The binder, an antibody Fv, covered a largely helical face of a DUF2442 domain-containing protein. An exposed methionine and tyrosine lay near the middle of that surface, with charged side chains and an aromatic patch nearby, and the target's C-terminal stretch ran along one edge. All structures and outcomes described here were predicted by computation, and none was measured in an experiment.

Target sequence: MRKILSCEFNMDTACVELRLDDGTLLSIDCTAVENEVANSMYQRSELDWLIYNDPLAYAELVLNGEPQKYLKEVTNYKHLNN

Starting design: VH: QVQLVQSGAEVKKPGASVKVSCKASGYTDNFYYINWVRQAPGQGLEWMGEIKILRSIAYYDEKFQGRVTMTRDTSISTAYMELSRLRSDDTAVYYCARYDISPFLKNLYWGQGTTVTVSS VL: DIQMTQSPSFLSASVGDRVTITCRASQSISLFLAWYQQKPEKAPKRLITKASTLQSGVPSRFSGSGSGTEFTLTISSLQPEDFATYYCQQFFSSPLTFGQGTKLEIK

In silico complex, binder last:
């Protein structure tokens, strides 16, 4: 499994930029992801919070997870009780 | 504490444009959204749109698409809403509201409102 | 667009009364409903978010409940400062929409 060696948000390009342990360089277009998976200010804010405060969690969500499902689950009643 | 101060009341003729400003004080980072909400006399609240301050990305209600522009100037912590081709039914109090980027949109601050009167 | 319908539109009550205001969404909005209080010539004040979460500084006599399409705001013992207009608002999807409002007046 490839490890993320570095992960930072680039404000100028609005991308989360990754370097992987096999030498791979990835760039996640945060605006494109947002347009695909978020449909409200709340969902956009949840993504922006991850992007600015935990870009690694954002990158793992986008690359290996289901971001639309995550946004629905963050808004799910079960999360409010955890 | 964040305070939002809006520009003063405006009187406009039909067909004109109005630009309302909303200046944030206190915390000066750019990690927030500004929503614009209006309220016609004796009527309820109507959401017009929002702008992400960091990258100046705006989302508008379809009803205002083509007439509204939301912008900002981060050097003076000020957001703007410009409404063009004004009609008499655009007479309202216009509010800005700030949501900090945070889990569950925890922090919300309102401006004092700007009265815009459109009359011939 | 998601329509929000409040009832009643107008309510007359006395200090000490228990008051309930309801809000119905045209489709499920999960828990993404907020309640606002607005006094004349003032900006709205958010009382409750996520259907039932009370905002800091809001008296405990205010409570909210519901999910999906039906929500309620309850004031357990009405106080003189509670006479205002109340709005529900969905923040499930854009455009964000408000109910038409409930004006609460002293009897």
């Amino acid at each position: 499994m490839r490890k993320i060696l570095s992960c930072e948000f680039n404000m100028d390009t609005a991308c989360v930029e990754l370097r992987l342990d096999d030498g791979t360089l990835l760039s996640i277009d945060c605006t494109a992801v947002e347009n695909e998976v978020a449909n409200s200010m709340y969902q956009r804010s949840e993504l922006d919070w991850l992007i600015y405060n935990d870009p690694l969690a954002y990158a793992e969500l986008v690359l290996n997870g289901e971001p639309q499902k995550y946004l629905k689950e963050v808004t799910n009643y079960k999360h409010l009780n955890n | 504490q964040v305070q939002l101060v809006q520009s003063g009341a405006e009187v406009k003729k039909p067909g004109a444009s109005v630009k309302v400003s909303c200046k944030a004080s206190g915390y000066t980072d750019n990690f927030y959204y500004i929503n614009w909400v209006r309220q016609a006399p004796g009527q309820g609240l109507e959401w017009m749109g929002e702008i992400k301050i960091l990258r100046s990305i705006a989302y508008y209600d379809e009803k205002f698409q083509g007439r509204v522009t939301m912008t900002r100037d981060t050097s003076i912590s000020t957001a703007y809403m410009e409404l063009s081709r004004l009609r008499s039914d655009d007479t309202a109090v216009y509010y800005c509201a700030r949501y900090d980027i945070s889990p569950f949109l925890k922090n919300l601050y309102w401006g004092q409102g700007t009265t815009v009167t459109v009359s011939s | 667009d998601i329509q929000m319908t409040q009832s009643p539109s107008f309510l007359s009550a006395s200090v000490g009364d228990r008051v309930t205001i309801t809000c119905r969404a045209s489709q499920s909005i999960s828990l993404f409903l907020a309640w606002y209080q607005q006094k004349p010539e003032k900006a709205p004040k958010r009382l409750i978010t996520k259907a039932s979460t009370l905002q800091s500084g809001v008296p405990s006599r205010f409570s909210g409940s519901g999910s999906g399409t039906e929500f309620t705001l309850t004031i357990s013992s009405l106080q003189p400062e509670d006479f205002a207009t109340y709005y529900c608002q969905q923040f499930f999807s854009s455009p964000l929409t408000f109910g038409q409002g409930t004006k609460l007046e002293i009897k």

Numbering is sequential along each chain and follows no antibody scheme. At the start, heavy-chain E50 and K52 formed salt bridges with the target, while CDR-H3 lay against target M41, Y42 and W49. The light chain met target N39, S40, Y42 and the C-terminal stretch. Each variant was made from the best design so far, the incumbent, and compared with it.

## Variant 1: heavy-chain R55M

In CDR-H2, R55 had rested against target A14 and hydrogen-bonded to target T31. In the prediction, R55M rendered the binder stickier toward the target, and the variant became the incumbent.

Methionine gave up the hydrogen bond, kept A14 and reached target F9, as did heavy-chain L54. An uncharged, flexible side chain probably suited this nonpolar patch well enough to outweigh contacts lost elsewhere.

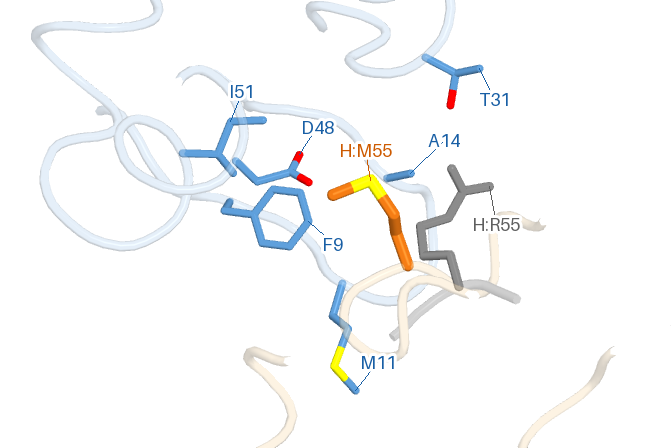
Heavy-chain R55M, with the old side chain gray, the new one orange, and target residues including F9, A14 and T31 blue. These views use one predicted model apiece and draw its polar contacts as dashes; only those that persist from model to model count as bonds in the text.

## Variant 2: heavy-chain D29V

D29, in CDR-H1, had made no lasting contact with the target. D29V left predicted binding about flat against the incumbent and was not kept.

Valine found no partner either, which suggested that the position contributed little to the interface.

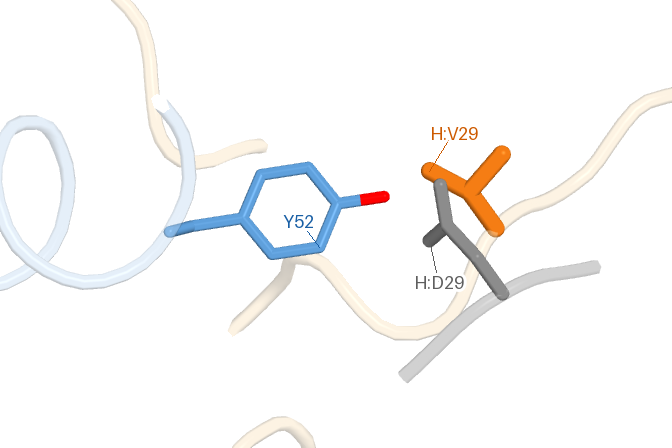
Heavy-chain D29V, shown with target Y52.

## Variant 3: heavy-chain Y59L and I101M

Y59 in CDR-H2 had hydrogen-bonded to target E34 and leaned on R44, while I101 in CDR-H3 had touched target W49. The computed verdict on Y59L with I101M was reduced binding, and the incumbent stayed.

Leucine lost the E34 bond and only grazed R44. Methionine kept W49, and added packing on target D48 and a backbone hydrogen bond to S45. Losing the tyrosine was the likelier cost, although neither mutation was tried alone.

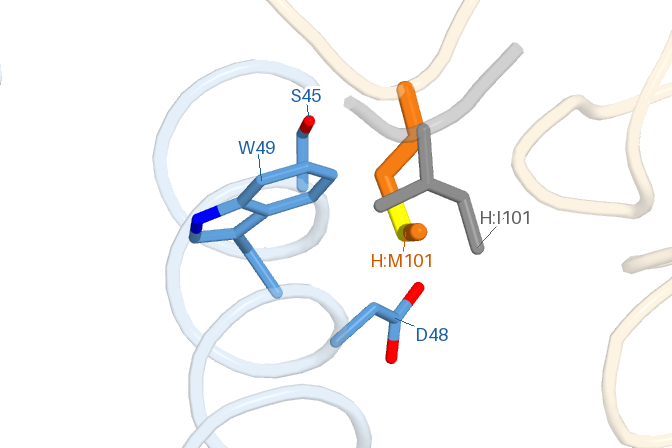
Heavy-chain I101M beside target S45, D48 and W49.

## Variant 4: heavy-chain I101L and L105N

Both mutations fell in CDR-H3, where I101 had contacted target W49 and L105 had contacted target S45. The variant behaved in the model as a compromised binder and was set aside.

The new leucine merely brushed S45 and W49, and asparagine held no stable contact. Looser packing along the target helix was a plausible cause, and either mutation could have contributed.

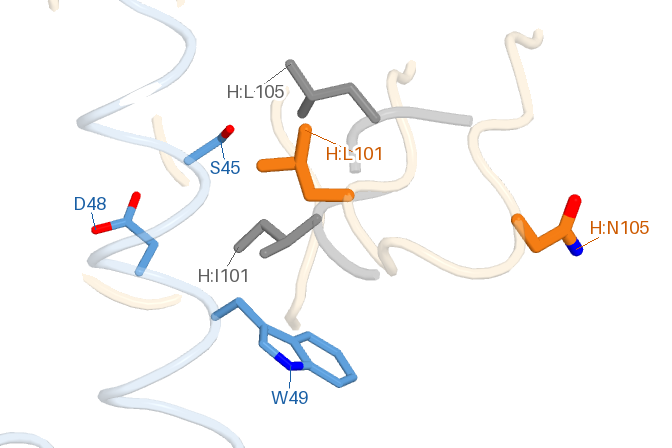
Heavy-chain I101L and L105N with target S45, D48 and W49.

## Variant 5: light-chain F91L

In the incumbent, F91 of CDR-L3 had only skimmed target M41 and Y42. F91L brought a predicted gain in affinity and was carried forward.

Leucine packed against both residues, and its backbone hydrogen-bonded to that of M41. Light-chain T49 and K50 gained hydrogen bonds to target Y42 and the T75 backbone, respectively, though some heavy-chain packing was lost. The smaller side chain may have let the light chain settle closer.

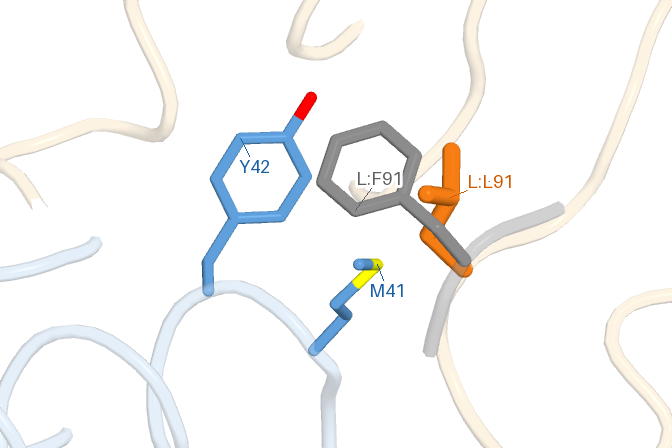
Light-chain F91L at target M41 and Y42, with the old binder laid onto the new pose.

## Variant 6: heavy-chain I101P and light-chain T53L

Heavy-chain I101 had lain against target D48 and W49, whereas light-chain T53, in CDR-L2, had lacked a steady partner. Together, I101P and T53L made the modelled binder stickier, and both joined the incumbent.

Proline sat against target S45, leucine reached target L80, and light-chain K50 gained a backbone hydrogen bond to target Y42. Proline may have stiffened CDR-H3 while leucine extended the nonpolar contact, but their shares could not be separated.

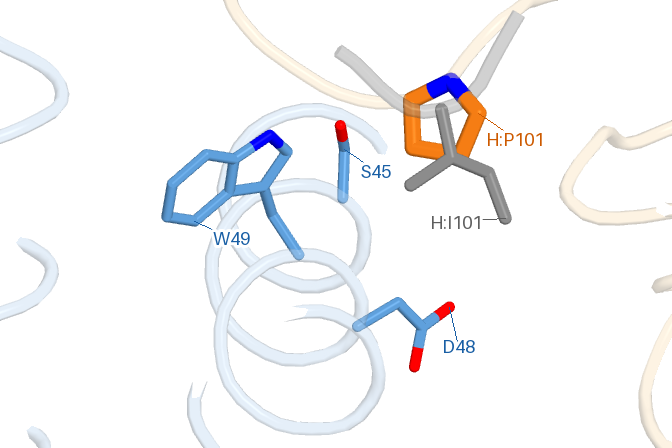
Heavy-chain I101P near target S45, D48 and W49.

## Variant 7: heavy-chain M55L and S102L

M55 had touched target F9. S102, in CDR-H3, had hydrogen-bonded to target E46, bonded through its backbone to S45 and rested on W49. With M55L and S102L, predicted binding fell far below that of the incumbent, which was retained.

The leucines preserved the F9 and W49 contacts, but the hydrogen bonds at position 102 vanished. That pointed to the serine as the larger loss, without clearing M55L.

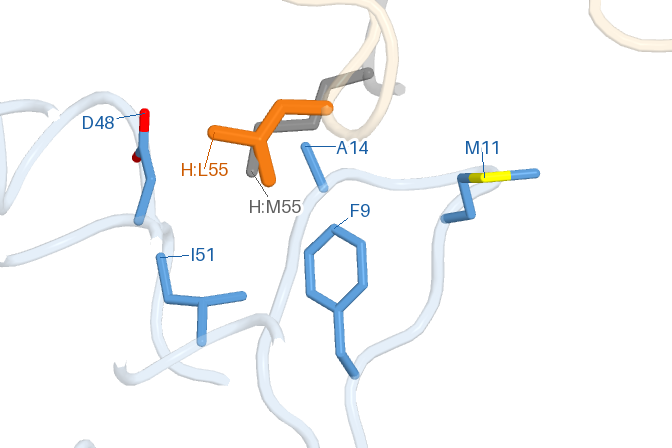
Heavy-chain M55L among target residues including F9, M11 and A14.

## Variant 8: heavy-chain F31V and L54V

F31 in CDR-H1 had spanned target D48, W49 and Y52, and L54 in CDR-H2 had covered target F9, M11 and Y52. The predicted verdict on F31V with L54V was greatly reduced binding, and neither was kept.

Heavy-chain V31 retained only Y52, and V54 no longer reached F9. Valines were probably too short to cover this aromatic surface, even though neighbouring binder residues picked up contacts.

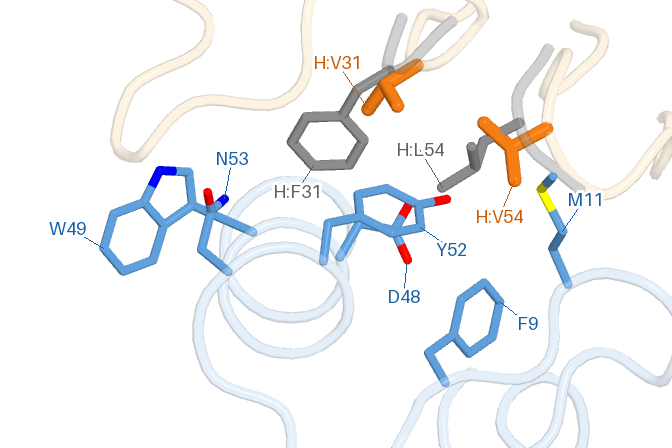
Heavy-chain F31V and L54V with target residues including F9, M11, W49 and Y52.

## Variant 9: light-chain L54Y

Light-chain L54, in CDR-L2, had not engaged the target consistently. The L54Y variant was modelled as roughly equivalent to the incumbent and did not replace it.

Tyrosine made only a glancing contact with target N82, the last residue of the chain, which was presumably too peripheral to matter.

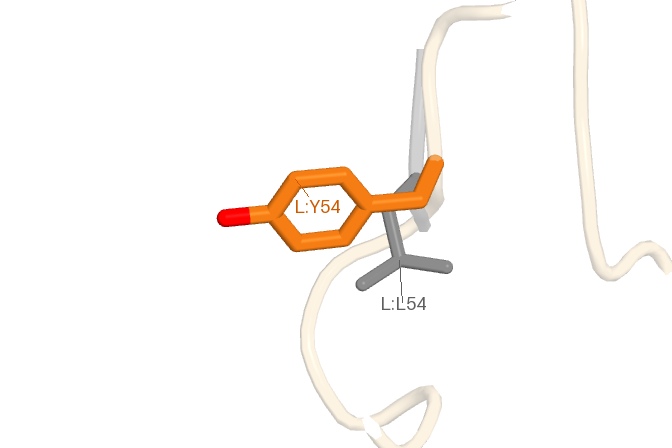
Light-chain L54Y, with no target residue close enough to be drawn.

## Variant 10: heavy-chain D29E and S102I

D29 had just grazed target Y52, while S102 had hydrogen-bonded to target S45 and E46 and touched W49. D29E with S102I produced a computed loss in affinity, and the pair was dropped.

Glutamate gained a hydrogen bond to Y52. Isoleucine lay against E46 and W49 but made none of serine's hydrogen bonds. As with S102L, this suggested a preference for a small polar residue, though a second mutation again clouded the reading.

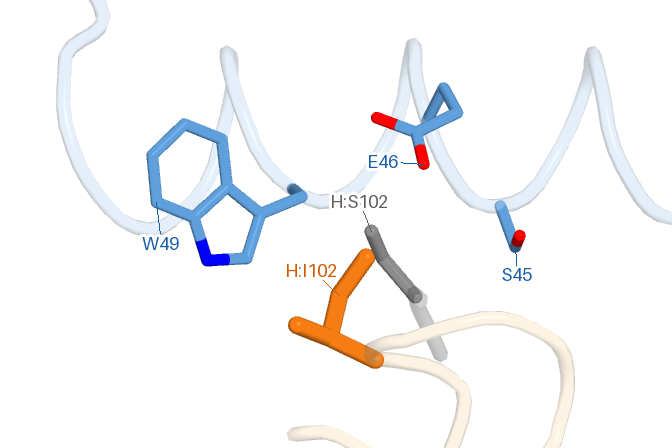
Heavy-chain S102I beside target S45, E46 and W49.

## Variant 11: light-chain F32L

F32, in CDR-L1, had lain across target S40, Y42 and T75. F32L was predicted to render the binder less sticky, so phenylalanine stayed.

Leucine held only Y42, and light-chain K50 lost its backbone hydrogen bond to that residue. The broad ring seemed to bridge the central site and the C-terminal stretch in a way leucine could not.

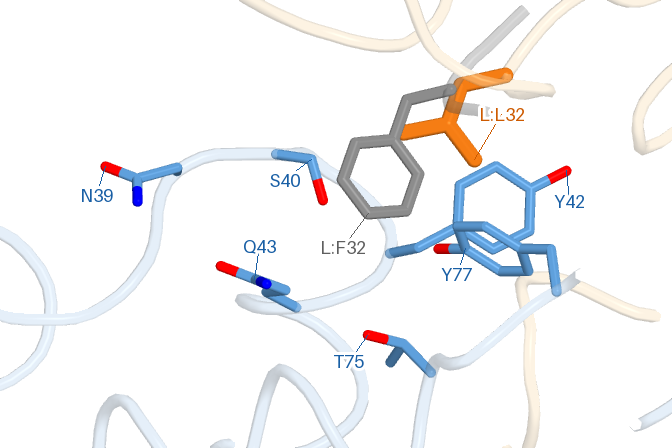
Light-chain F32L with target residues including S40, Y42 and T75.

## Variant 12: light-chain L91K

L91 had packed against target M41 and Y42 and shared a backbone hydrogen bond with M41. L91K sent modelled binding sharply down against the incumbent and was discarded.

Lysine kept those same contacts, and the few lost elsewhere did not readily explain so large a drop. A likely cause was the cost of burying a charge against methionine and an aromatic ring.

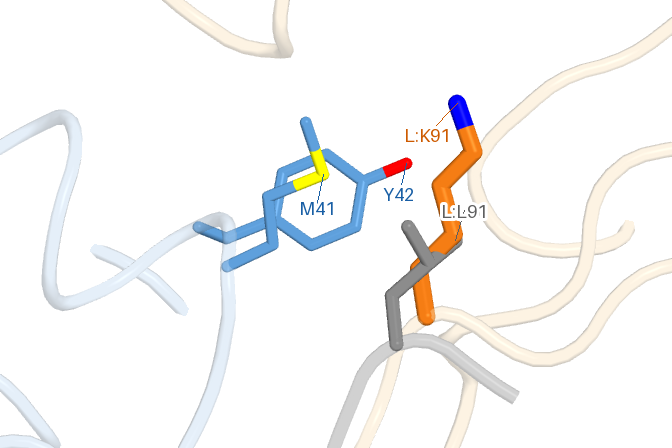
Light-chain L91K at target M41 and Y42.

## Variant 13: heavy-chain F31R and L105G

F31 had covered target D48, W49 and Y52, and L105 had nestled against target M41, Y42 and S45. The computed verdict on F31R with L105G was much weaker binding, so the incumbent stood.

Arginine stayed against Y52 and hydrogen-bonded to its backbone and to target N53, but left D48 and W49. Glycine, lacking a side chain, kept no lasting contact. The new polar bonds apparently could not repay the packing lost across the two sites.

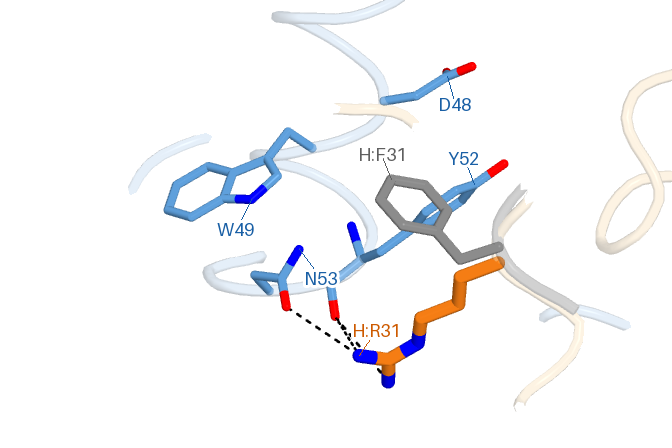
Heavy-chain F31R near target D48, W49, Y52 and N53.

## Variant 14: heavy-chain F104S and light-chain F92E

Heavy-chain F104, in CDR-H3, had rested on target T75 and Y77. Light-chain F92, in CDR-L3, had touched target N39 and bonded backbone to backbone with S40. The variant behaved in the prediction as an improved binder and became the incumbent.

Serine lightly touched target Y42, E46, Y77, H79 and L80. Glutamate kept only the S40 bond, and light-chain L31 gained contact with target K78. These contacts did not clearly explain the gain or assign it to either mutation, though less bulk may have given the target's tail room.

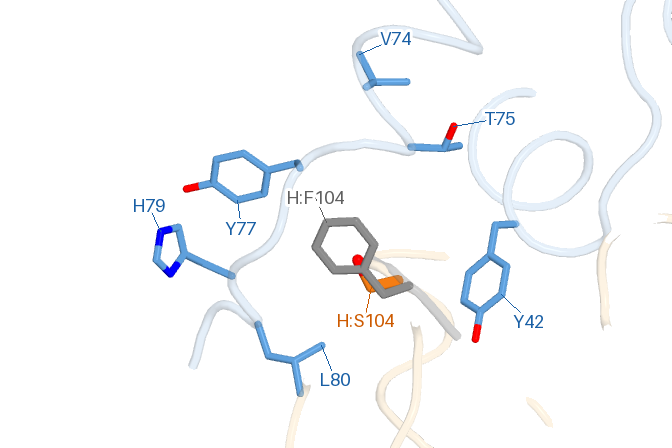
Heavy-chain F104S among target residues including Y42, T75, Y77 and L80.

## Variant 15: heavy-chain P101H

P101 had made only faint contact with target S45 and W49. P101H gave a large predicted loss in affinity, and proline was retained.

Histidine found no steady partner, and light-chain K50 lost its backbone hydrogen bond to target Y42. With so little direct contact at stake, the effect may have come through the shape of CDR-H3.

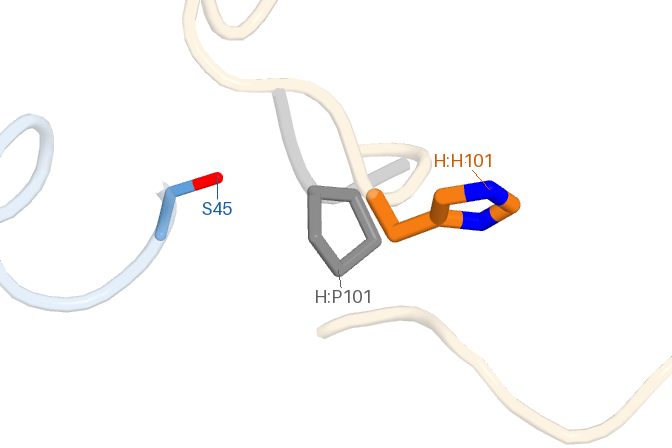
Heavy-chain P101H, shown with target S45.

## What the predictions favored

The best design was variant 14, carrying heavy-chain R55M, I101P and F104S and light-chain T53L, F91L and F92E. It was predicted to bind far better than the start, and its interface was modelled with confidence.

Final design: VH: QVQLVQSGAEVKKPGASVKVSCKASGYTDNFYYINWVRQAPGQGLEWMGEIKILMSIAYYDEKFQGRVTMTRDTSISTAYMELSRLRSDDTAVYYCARYDPSPSLKNLYWGQGTTVTVSS VL: DIQMTQSPSFLSASVGDRVTITCRASQSISLFLAWYQQKPEKAPKRLITKASLLQSGVPSRFSGSGSGTEFTLTISSLQPEDFATYYCQQLESSPLTFGQGTKLEIK

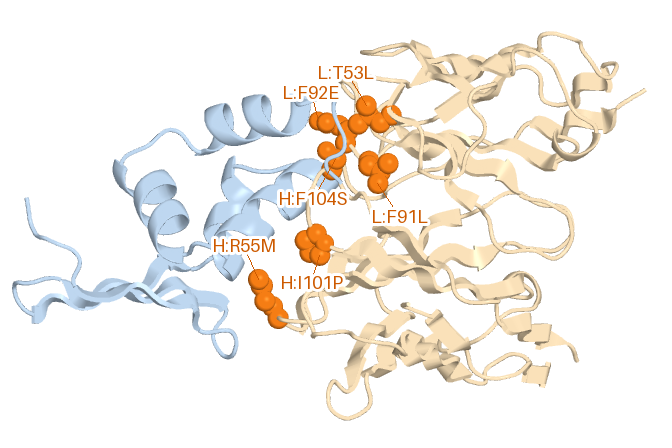
The whole final complex, with the target pale blue, the binder pale orange, and side chains that differ from the start as orange spheres.

The predictions favored nonpolar packing around target M41 and Y42, supplied by light-chain L91 and F32 and heavy-chain L105. On the target's F9, W49 and Y52 patch they favored sizeable hydrophobic residues, namely heavy-chain F31, L54 and M55. Along the helix, the preferred CDR-H3 had proline at 101 and a small hydrogen-bonding serine at 102, facing target S45 and E46.

The charged part of the target was met by heavy-chain E50 at R44, K52 at E34 and D48, and the tyrosines Y33 and Y59 at D48 and E34. Of these binder residues, only Y59 was varied. Light-chain K50 and L53 held the target's C-terminal stretch, and polar residues were accommodated at heavy-chain 104 and light-chain 92.

Single mutations argued against lysine or a return to phenylalanine at light-chain 91, leucine at light-chain 32, arginine at heavy-chain 55 and histidine at heavy-chain 101. Paired mutations argued, less directly, against bulky nonpolar residues at heavy-chain 102 and against giving up heavy-chain F31, L54, Y59 or L105.